The binder covered a surface of the plasmid stabilization system protein of Methanobrevibacter cuticularis that comprised strands bearing both basic and hydrophobic side chains, a glutamine-containing loop and the C-terminal tail. All structures and binding outcomes described here were predicted, and none was measured.

Target sequence: MLINLKKDISFKIKVYPQVDKFLKRLSKKDPLNLKQVMGSIREIEKEPYKYGFIQGSVKARKKRKGDYRIIYMVDDSTNPPEILIFQAEHRKKVYKNIEDLL

Starting sequence of the 91-residue minibinder: SLYLIMYRKYSAIIKKYAKNEITAEEFQSELYDVMKSSPMEKPIIMALIVKAAKEQEEIFKKNGKNQGGGENKEYDIDDAIILAQMLVNQL

Predicted structure:
């Protein structure tokens, strides 16, 4: 029953400026990983409530795709409802670079 | 030194988050207050936070799951770092 209702729902994807910048960088430097990240965004669009929350959050959800992680929320207050992509980043690259500073 | 003082401040906040004593919003708010009151370069802030977050992860591993009181109260170091990075990106 709920599956049929979800089939008709369309969500508008919005990305924050830092995500847009990240995607543009991947398009020039790493197109295979761009394909992976874009595929992950399409998976979120299909099933926006499937993925779990960041610890201690009731709004921000996280989805993992390989070494990339996408942070987003769903805004049901709009018509159409929206998916707001806050962050997309390579998990291990962030940790490694920061550790070398100390 | 300033690095040690700031490390202690960030570590205290991360400890509260690791113990689920504060929400993700409260965690970011407390981090922001420290960042605003004692500005540092973004890579240094992240380095201090990552170091403190890893320290809490090691304490968690040593004690098993004693600090969280159960399986549904686990500390996720990745989430702490994500929240801090999101905040730093907006500075």
């Amino acid at each position: 029953m709920l599956i049929n209702l979800k089939k008709d729902i369309s969500f508008k994807i919005k990305v924050y400026p830092q995500v847009d910048k990240f995607l543009k960088r991947l398009s020039k430097k790493d197109p295979l990983n761009l394909k992976q990240v874009m595929g992950s965004i399409r998976e979120i669009e299909k099933e926006p409530y499937k993925y779990g929350f960041i610890q201690g959050s009731v709004k921000a959800r996280k989805k993992r795709k390989g070494d990339y992680r996408i942070i987003y929320m769903v805004d049901d207050s709009t018509n159409p409802p929206e998916i707001l992509i806050f962050q997309a980043e390579h998990r291990k690259k962030v940790y490694k670079n920061i550790e070398d500073l100390l | 030194s300033l690095y040690l003082i700031m490390y202690r401040k960030y570590s205290a906040i991360i400890k509260k988050y690791a113990k689920n004593e504060i929400t993700a919003e409260e965690f970011q708010s407390e981090l922001y207050d420290v960042m605003k009151s004692s500005p540092m370069e973004k890579p240094i802030i992240m380095a201090l936070i990552v170091k403190a977050a890893k320290e809490q992860e090691e304490i968690f591993k040593k004690n098993g799951k004693n600090q969280g009181g159960g399986e549904n109260k686990e500390y996720d170091i990745d989430d702490a770092i994500i929240l801090a990075q999101m905040l730093v990106n907006q500075l």

Residues belong to the binder unless assigned to the target. Initially, helix 4 lay against the target's strands, helix 3 met its tail, and Tyr17, Asn20 and Ala24 engaged the loop around target Gln55. Each variant was built on, and compared with, the best design so far, termed the incumbent.

The first variant carried tyrosine in place of Ile77, a helix 4 residue that grazed target Tyr95. The predicted effect on binding was an improvement, making this the incumbent. Tyr77 had no stable contact, but Tyr3 reached target Leu101, and Ile44 and Ala47 reached target Lys96, while Asp78 and Ile81 lost contacts. The benefit was probably indirect.

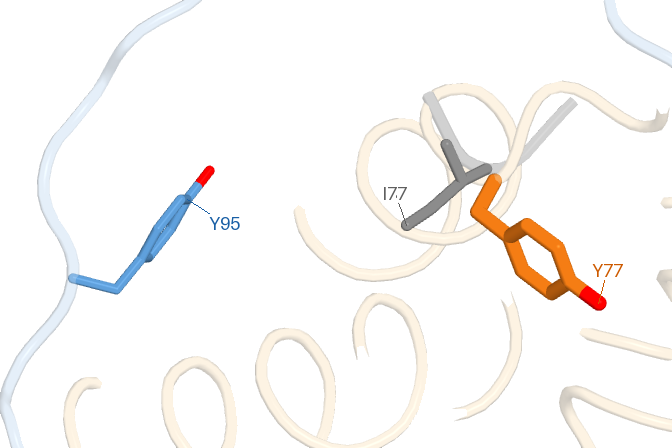
Tyrosine in place of Ile77 near target Tyr95, with the old side chain gray, the new orange and the target blue. In every panel, a dashed line is a polar contact in that particular model; the text follows the consensus of the predictions, so the two can differ.

Next came valine in place of Ser38, a loop residue without a persistent target contact. It left predicted binding about the same and was not retained. Valine also stayed clear of the target, although Ile81 regained target Tyr95.

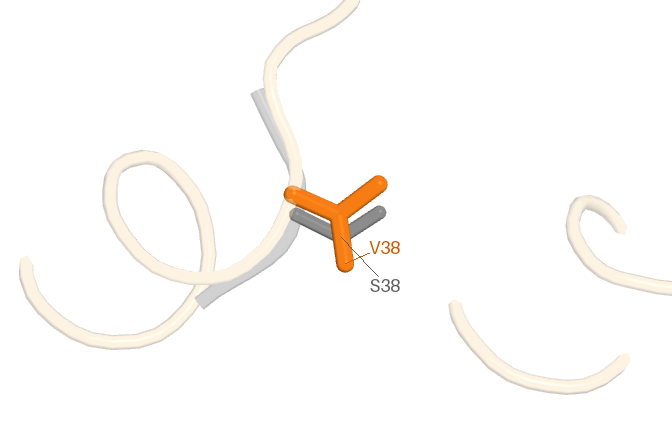
Valine in place of Ser38.

Another variant combined alanine in place of Val50, glutamate in place of Asp76, leucine in place of Ile82 and isoleucine in place of Leu83. The originals touched, respectively, target Tyr95, Lys62, Arg69 with Ile71, and Ile54. Its predicted binding trailed the incumbent's by far. The hydrophobic contacts survived, but Glu76 traded the salt bridge for target Gln55, to which Tyr17 and Asn20 lost their hydrogen bonds, possibly loosening that loop.

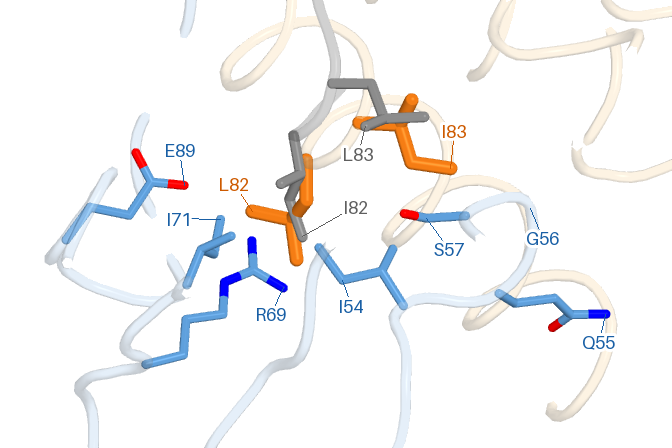
Leucine in place of Ile82 and isoleucine in place of Leu83, near target Ile54, Arg69 and Ile71.

Isoleucine in place of Asn20 accompanied leucine in place of Glu30, phenylalanine in place of Tyr75 and lysine in place of Gln90. Asn20 had hydrogen-bonded to target Gln55, Glu30 had no partner, and Tyr75 and Gln90 brushed target Gln55 and Tyr16, respectively. The computed effect was a large reduction in binding. No reliable complex emerged, leaving the cause unresolved.

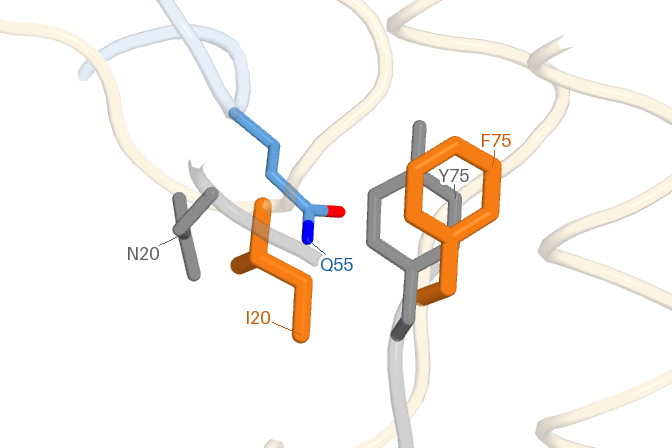
Isoleucine in place of Asn20 and phenylalanine in place of Tyr75, near target Gln55.

The next case was glycine in place of Asn20, asparagine in place of the noncontacting Gln56, and proline in place of both Asp76 and Met86. Asn20 had met target Gln55, Asp76 target Lys62, and Met86 target Ile71, Phe86 and Gln87. The set severely hurt predicted binding. The binder could not be placed with confidence, perhaps because proline, lacking an amide hydrogen, disrupted helix 4.

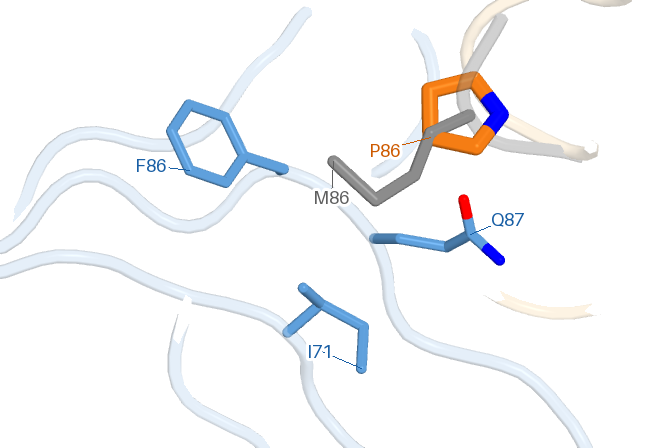
Proline in place of Met86, overlaid on the earlier pose, near target Ile71, Phe86 and Gln87.

Serine in place of Ala18, arginine in place of Met46, tryptophan in place of Leu83 and tyrosine in place of Met86 altered residues that touched target Gln55 (faintly), Tyr95, Ile54 and the Phe86 patch, respectively. Modelled binding fell far behind the incumbent's. No dependable pose was found; the larger side chains may have crowded the interface.

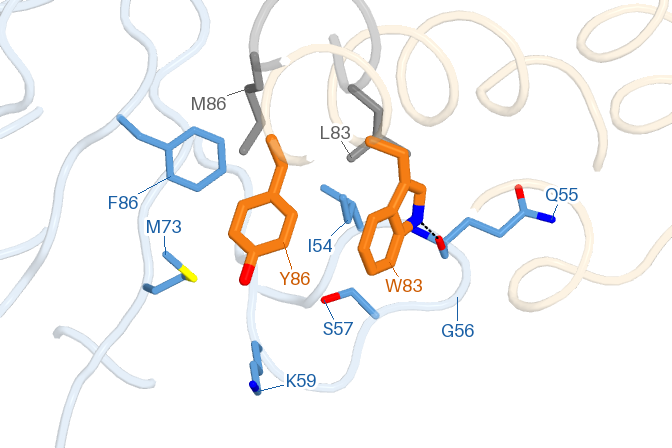
Tyrosine in place of Met86 and tryptophan in place of Leu83, near target Ile54, Met73 and Phe86.

Glutamate in place of Tyr75 changed a loop residue that skimmed target Gln55. The predicted effect was a reduction in binding. Glu75 formed a salt bridge with target Lys62, but Tyr17 lost a backbone hydrogen bond to target Gln55 and the tail contacts rearranged, apparently outweighing the new charge pair.

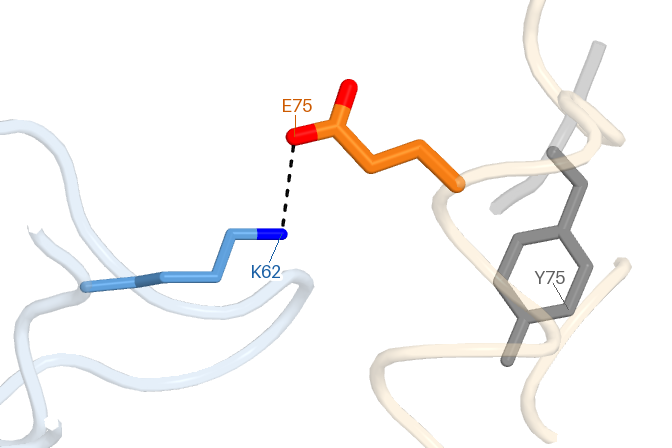
Glutamate in place of Tyr75 near target Lys62, with the old binder overlaid on the new pose.

Glycine in place of Asn20, a hydrogen-bonding partner of target Gln55, was then examined alone. It scarcely changed predicted binding, and the incumbent stood. Glycine lost the contact, suggesting that this bond was dispensable.

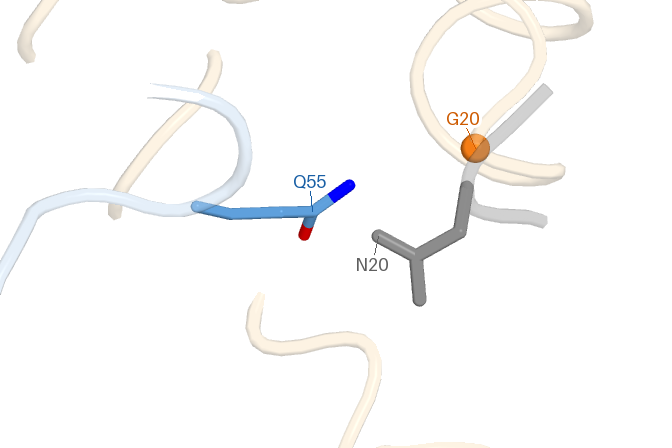
Glycine in place of Asn20, near target Gln55.

Methionine in place of Leu4 came with phenylalanine in place of Tyr17, glutamine in place of Asp78 and tyrosine in place of Met86. The originals met, in order, target Leu102 (marginally), Gln55, Arg64 with Arg69, and the Phe86 patch. Predicted binding lagged far behind the incumbent's. The pose shifted, and although Tyr86 rested on target Tyr16 and Phe86, Phe17 lost a hydrogen bond, Gln78 lost the salt bridges and helix 3 shed tail contacts. Any of these could have contributed.

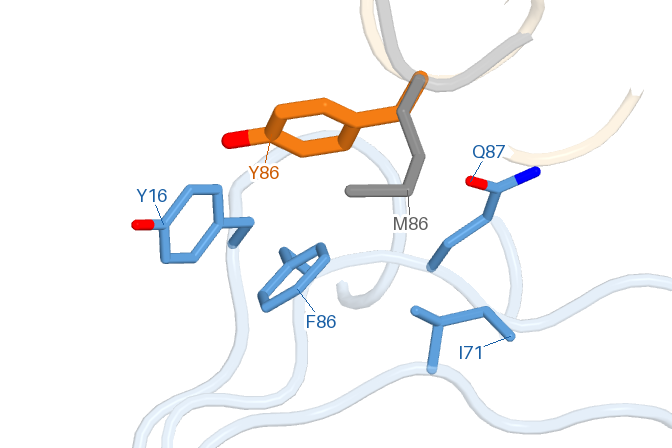
Tyrosine in place of Met86, near target Tyr16, Ile71, Phe86 and Gln87.

Isoleucine in place of Leu48 altered a helix 3 residue in slight contact with target Ile98 and Leu102. The effect on computed binding was a large reduction. Ile48 held no steady contact, and Tyr3, Ile44 and Met46 released the tail while Ala47, Val50 and Lys54 gained contacts there. Branching near the backbone may have disturbed the helix's packing.

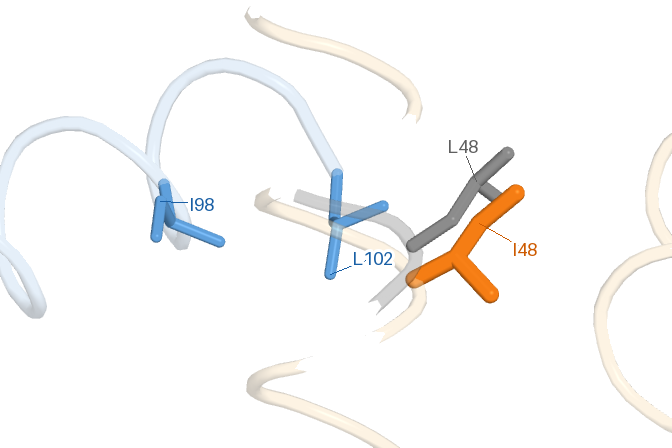
Isoleucine in place of Leu48, near target Ile98 and Leu102.

The next set was glutamate in place of both Lys15 and Asp78, valine in place of Ser38 and phenylalanine in place of Met86. Only Asp78, paired with target Arg64 and Arg69, and Met86, on target Ile71, Phe86 and Gln87, had made contacts. These mutations helped predicted binding, and all entered the incumbent. Glu78 paired with target Lys62 and Arg69, the new phenylalanine lay against target Tyr16 and Phe86, and Ile82 gained target Ile54 and Gln87. Aromatic packing and a longer acidic side chain were plausible causes, although neither was isolated.

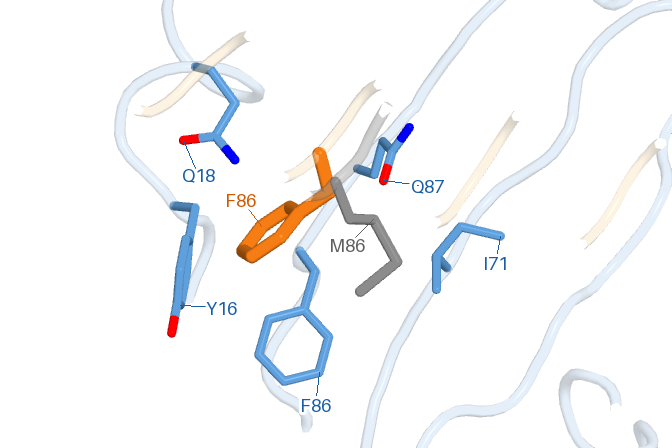
Phenylalanine in place of Met86, near target Tyr16, Ile71 and Phe86.

Serine in place of Tyr17, glutamate in place of Ala18, leucine in place of Ala24 and aspartate in place of Ala47 followed. Tyr17 had held target Gln55, which Ala18 grazed; Ala24 met target Gly56 and Ser57, and Ala47 target Lys96 and Ile98. Predicted binding fell far short of the incumbent's. No credible pose remained, perhaps because the close-fitting alanine sites could not accept bulk or charge.

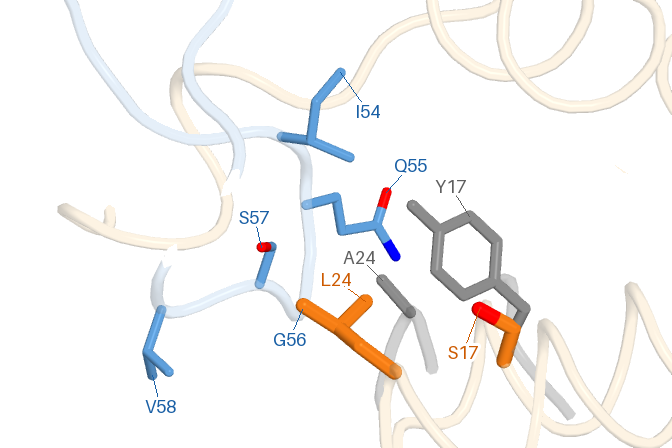
Leucine in place of Ala24 and serine in place of Tyr17, overlaid on the earlier pose, near target Gln55, Gly56 and Ser57.

Alanine in place of Ile81 shortened a helix 4 residue that lightly touched target Tyr95. The predicted effect was a large reduction in binding. The complex became uncertain, which so slight a contact hardly explained; isoleucine may have supported the binder's own fold.

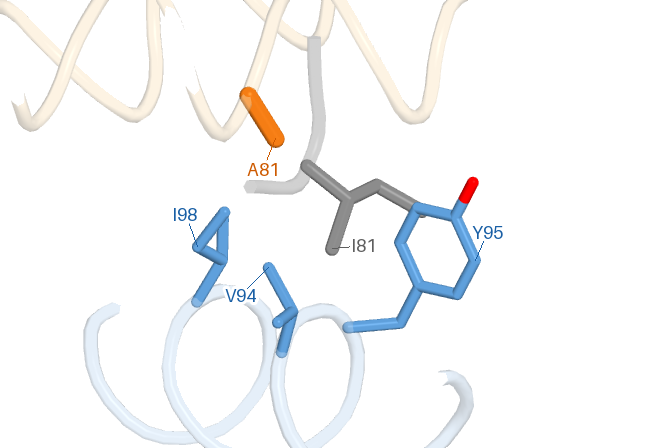
Alanine in place of Ile81, near target Val94, Tyr95 and Ile98.

Next were tyrosine in place of Asp76, aspartate in place of Glu78, glutamate in place of Asp79 and arginine in place of Gln90. The original acids all paired with target Lys62, both aspartates also bonded to target Gln55, and Gln90 brushed target Gln18. The combination greatly hurt modelled binding. No pose was trustworthy, possibly because the acidic cluster depended on precise side-chain reach as well as charge.

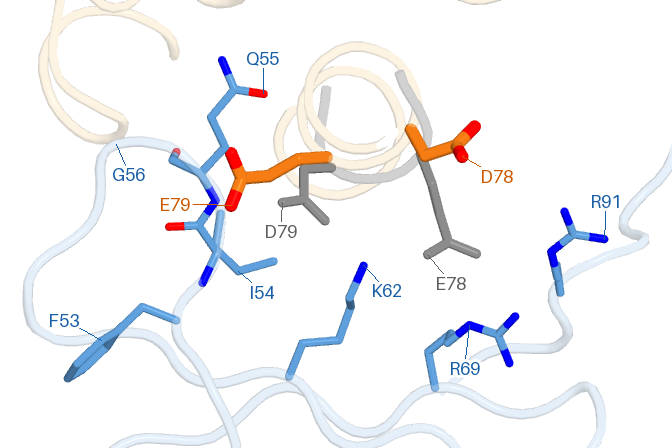
Glutamate in place of Asp79 and aspartate in place of Glu78, overlaid on the earlier pose, near target Gln55, Lys62 and Arg69.

Alanine in place of Tyr77 removed a ring with no lasting target contact. Predicted binding surpassed the incumbent's, and the variant succeeded it. Alanine made no contact either, and the unchanged interface offered no explanation.

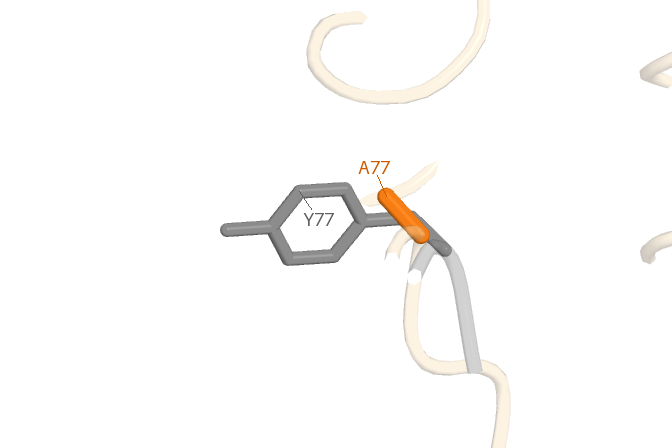
Alanine in place of Tyr77.

Serine in place of Ala12 changed a helix 1 residue without a target partner. The computed effect was neutral, and the mutation was dropped. Serine remained unengaged, and Lys51 lost its contact with target Ile98 at no apparent cost.

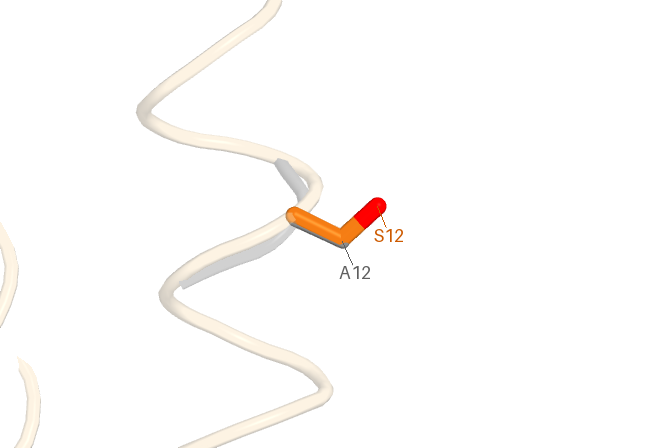
Serine in place of Ala12.

Arginine in place of Lys16 concerned another noncontacting site in helix 1. It made little difference to predicted binding and was not kept, presumably because it preserved the charge and added no contact.

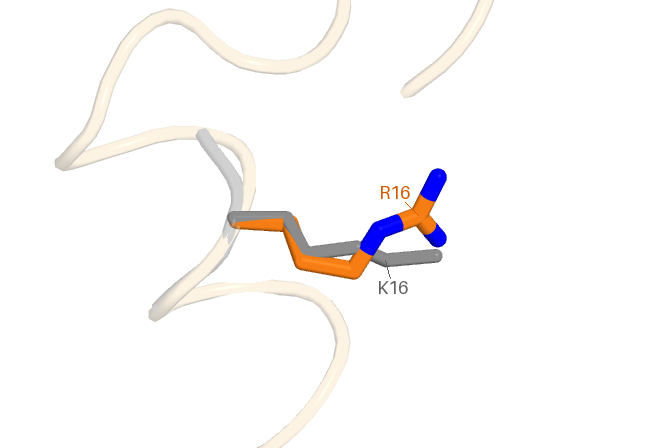
Arginine in place of Lys16.

Isoleucine in place of Leu31 altered a helix 2 residue outside the interface. Predicted binding resembled that of the incumbent, which stood. Ile31 likewise made no contact, and the separation of Ile81 from target Tyr95 seemed tolerable.

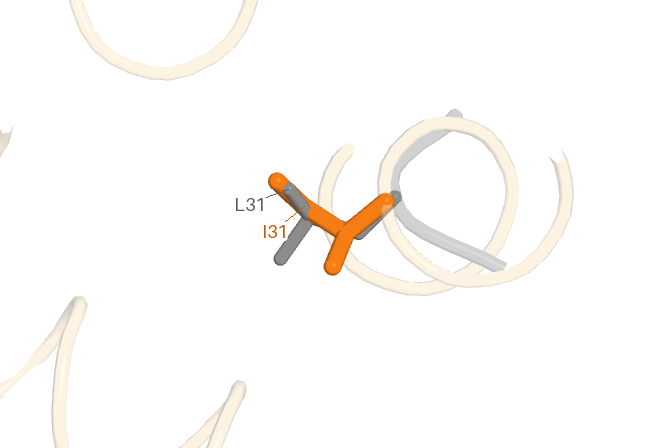
Isoleucine in place of Leu31.

The best design overall thus carried glutamate in place of Lys15 and Asp78, valine in place of Ser38, alanine in place of Ile77 and phenylalanine in place of Met86. Its interface was confidently modelled, and its predicted binding far exceeded that of the starting design.

Final sequence: SLYLIMYRKYSAIIEKYAKNEITAEEFQSELYDVMKSVPMEKPIIMALIVKAAKEQEEIFKKNGKNQGGGENKEYDAEDAIILAQFLVNQL

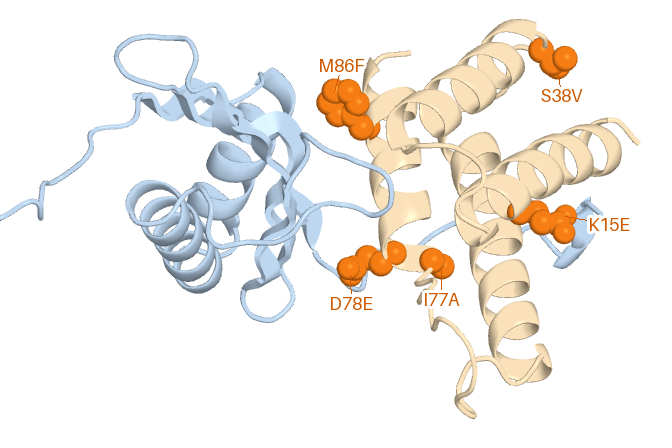
The final complex, with the target pale blue, the binder pale orange and the mutated side chains as orange spheres.

Overall, the predictions favored a helix 4 that matched both the charge and the hydrophobicity of the target's strands. Acidic Glu78 and Asp79 met target Lys62, with Glu78 also reaching target Arg69; aliphatic Ile82 and Leu83 together covered target Ile54 and Ile71; and phenylalanine at position 86 faced target Tyr16 and Phe86. The loop at target Gln55 and Gly56 appeared to suit a hydrogen-bonding Tyr17 and a small Ala24, while the tail suited nonpolar Ile44, Met46, Ala47, Leu48 and Val50, with Lys51 opposite target Glu99. Alanine was preferred at position 77 for reasons that remained unclear.

The predictions disfavored isoleucine at position 48, alanine at 81 and glutamate at 75, although the residues replaced had only marginal contacts. Less certainly, since these mutations came in groups, they also argued against reshaping the acidic cluster, enlarging the interfacial alanines or placing proline or tyrosine at position 86.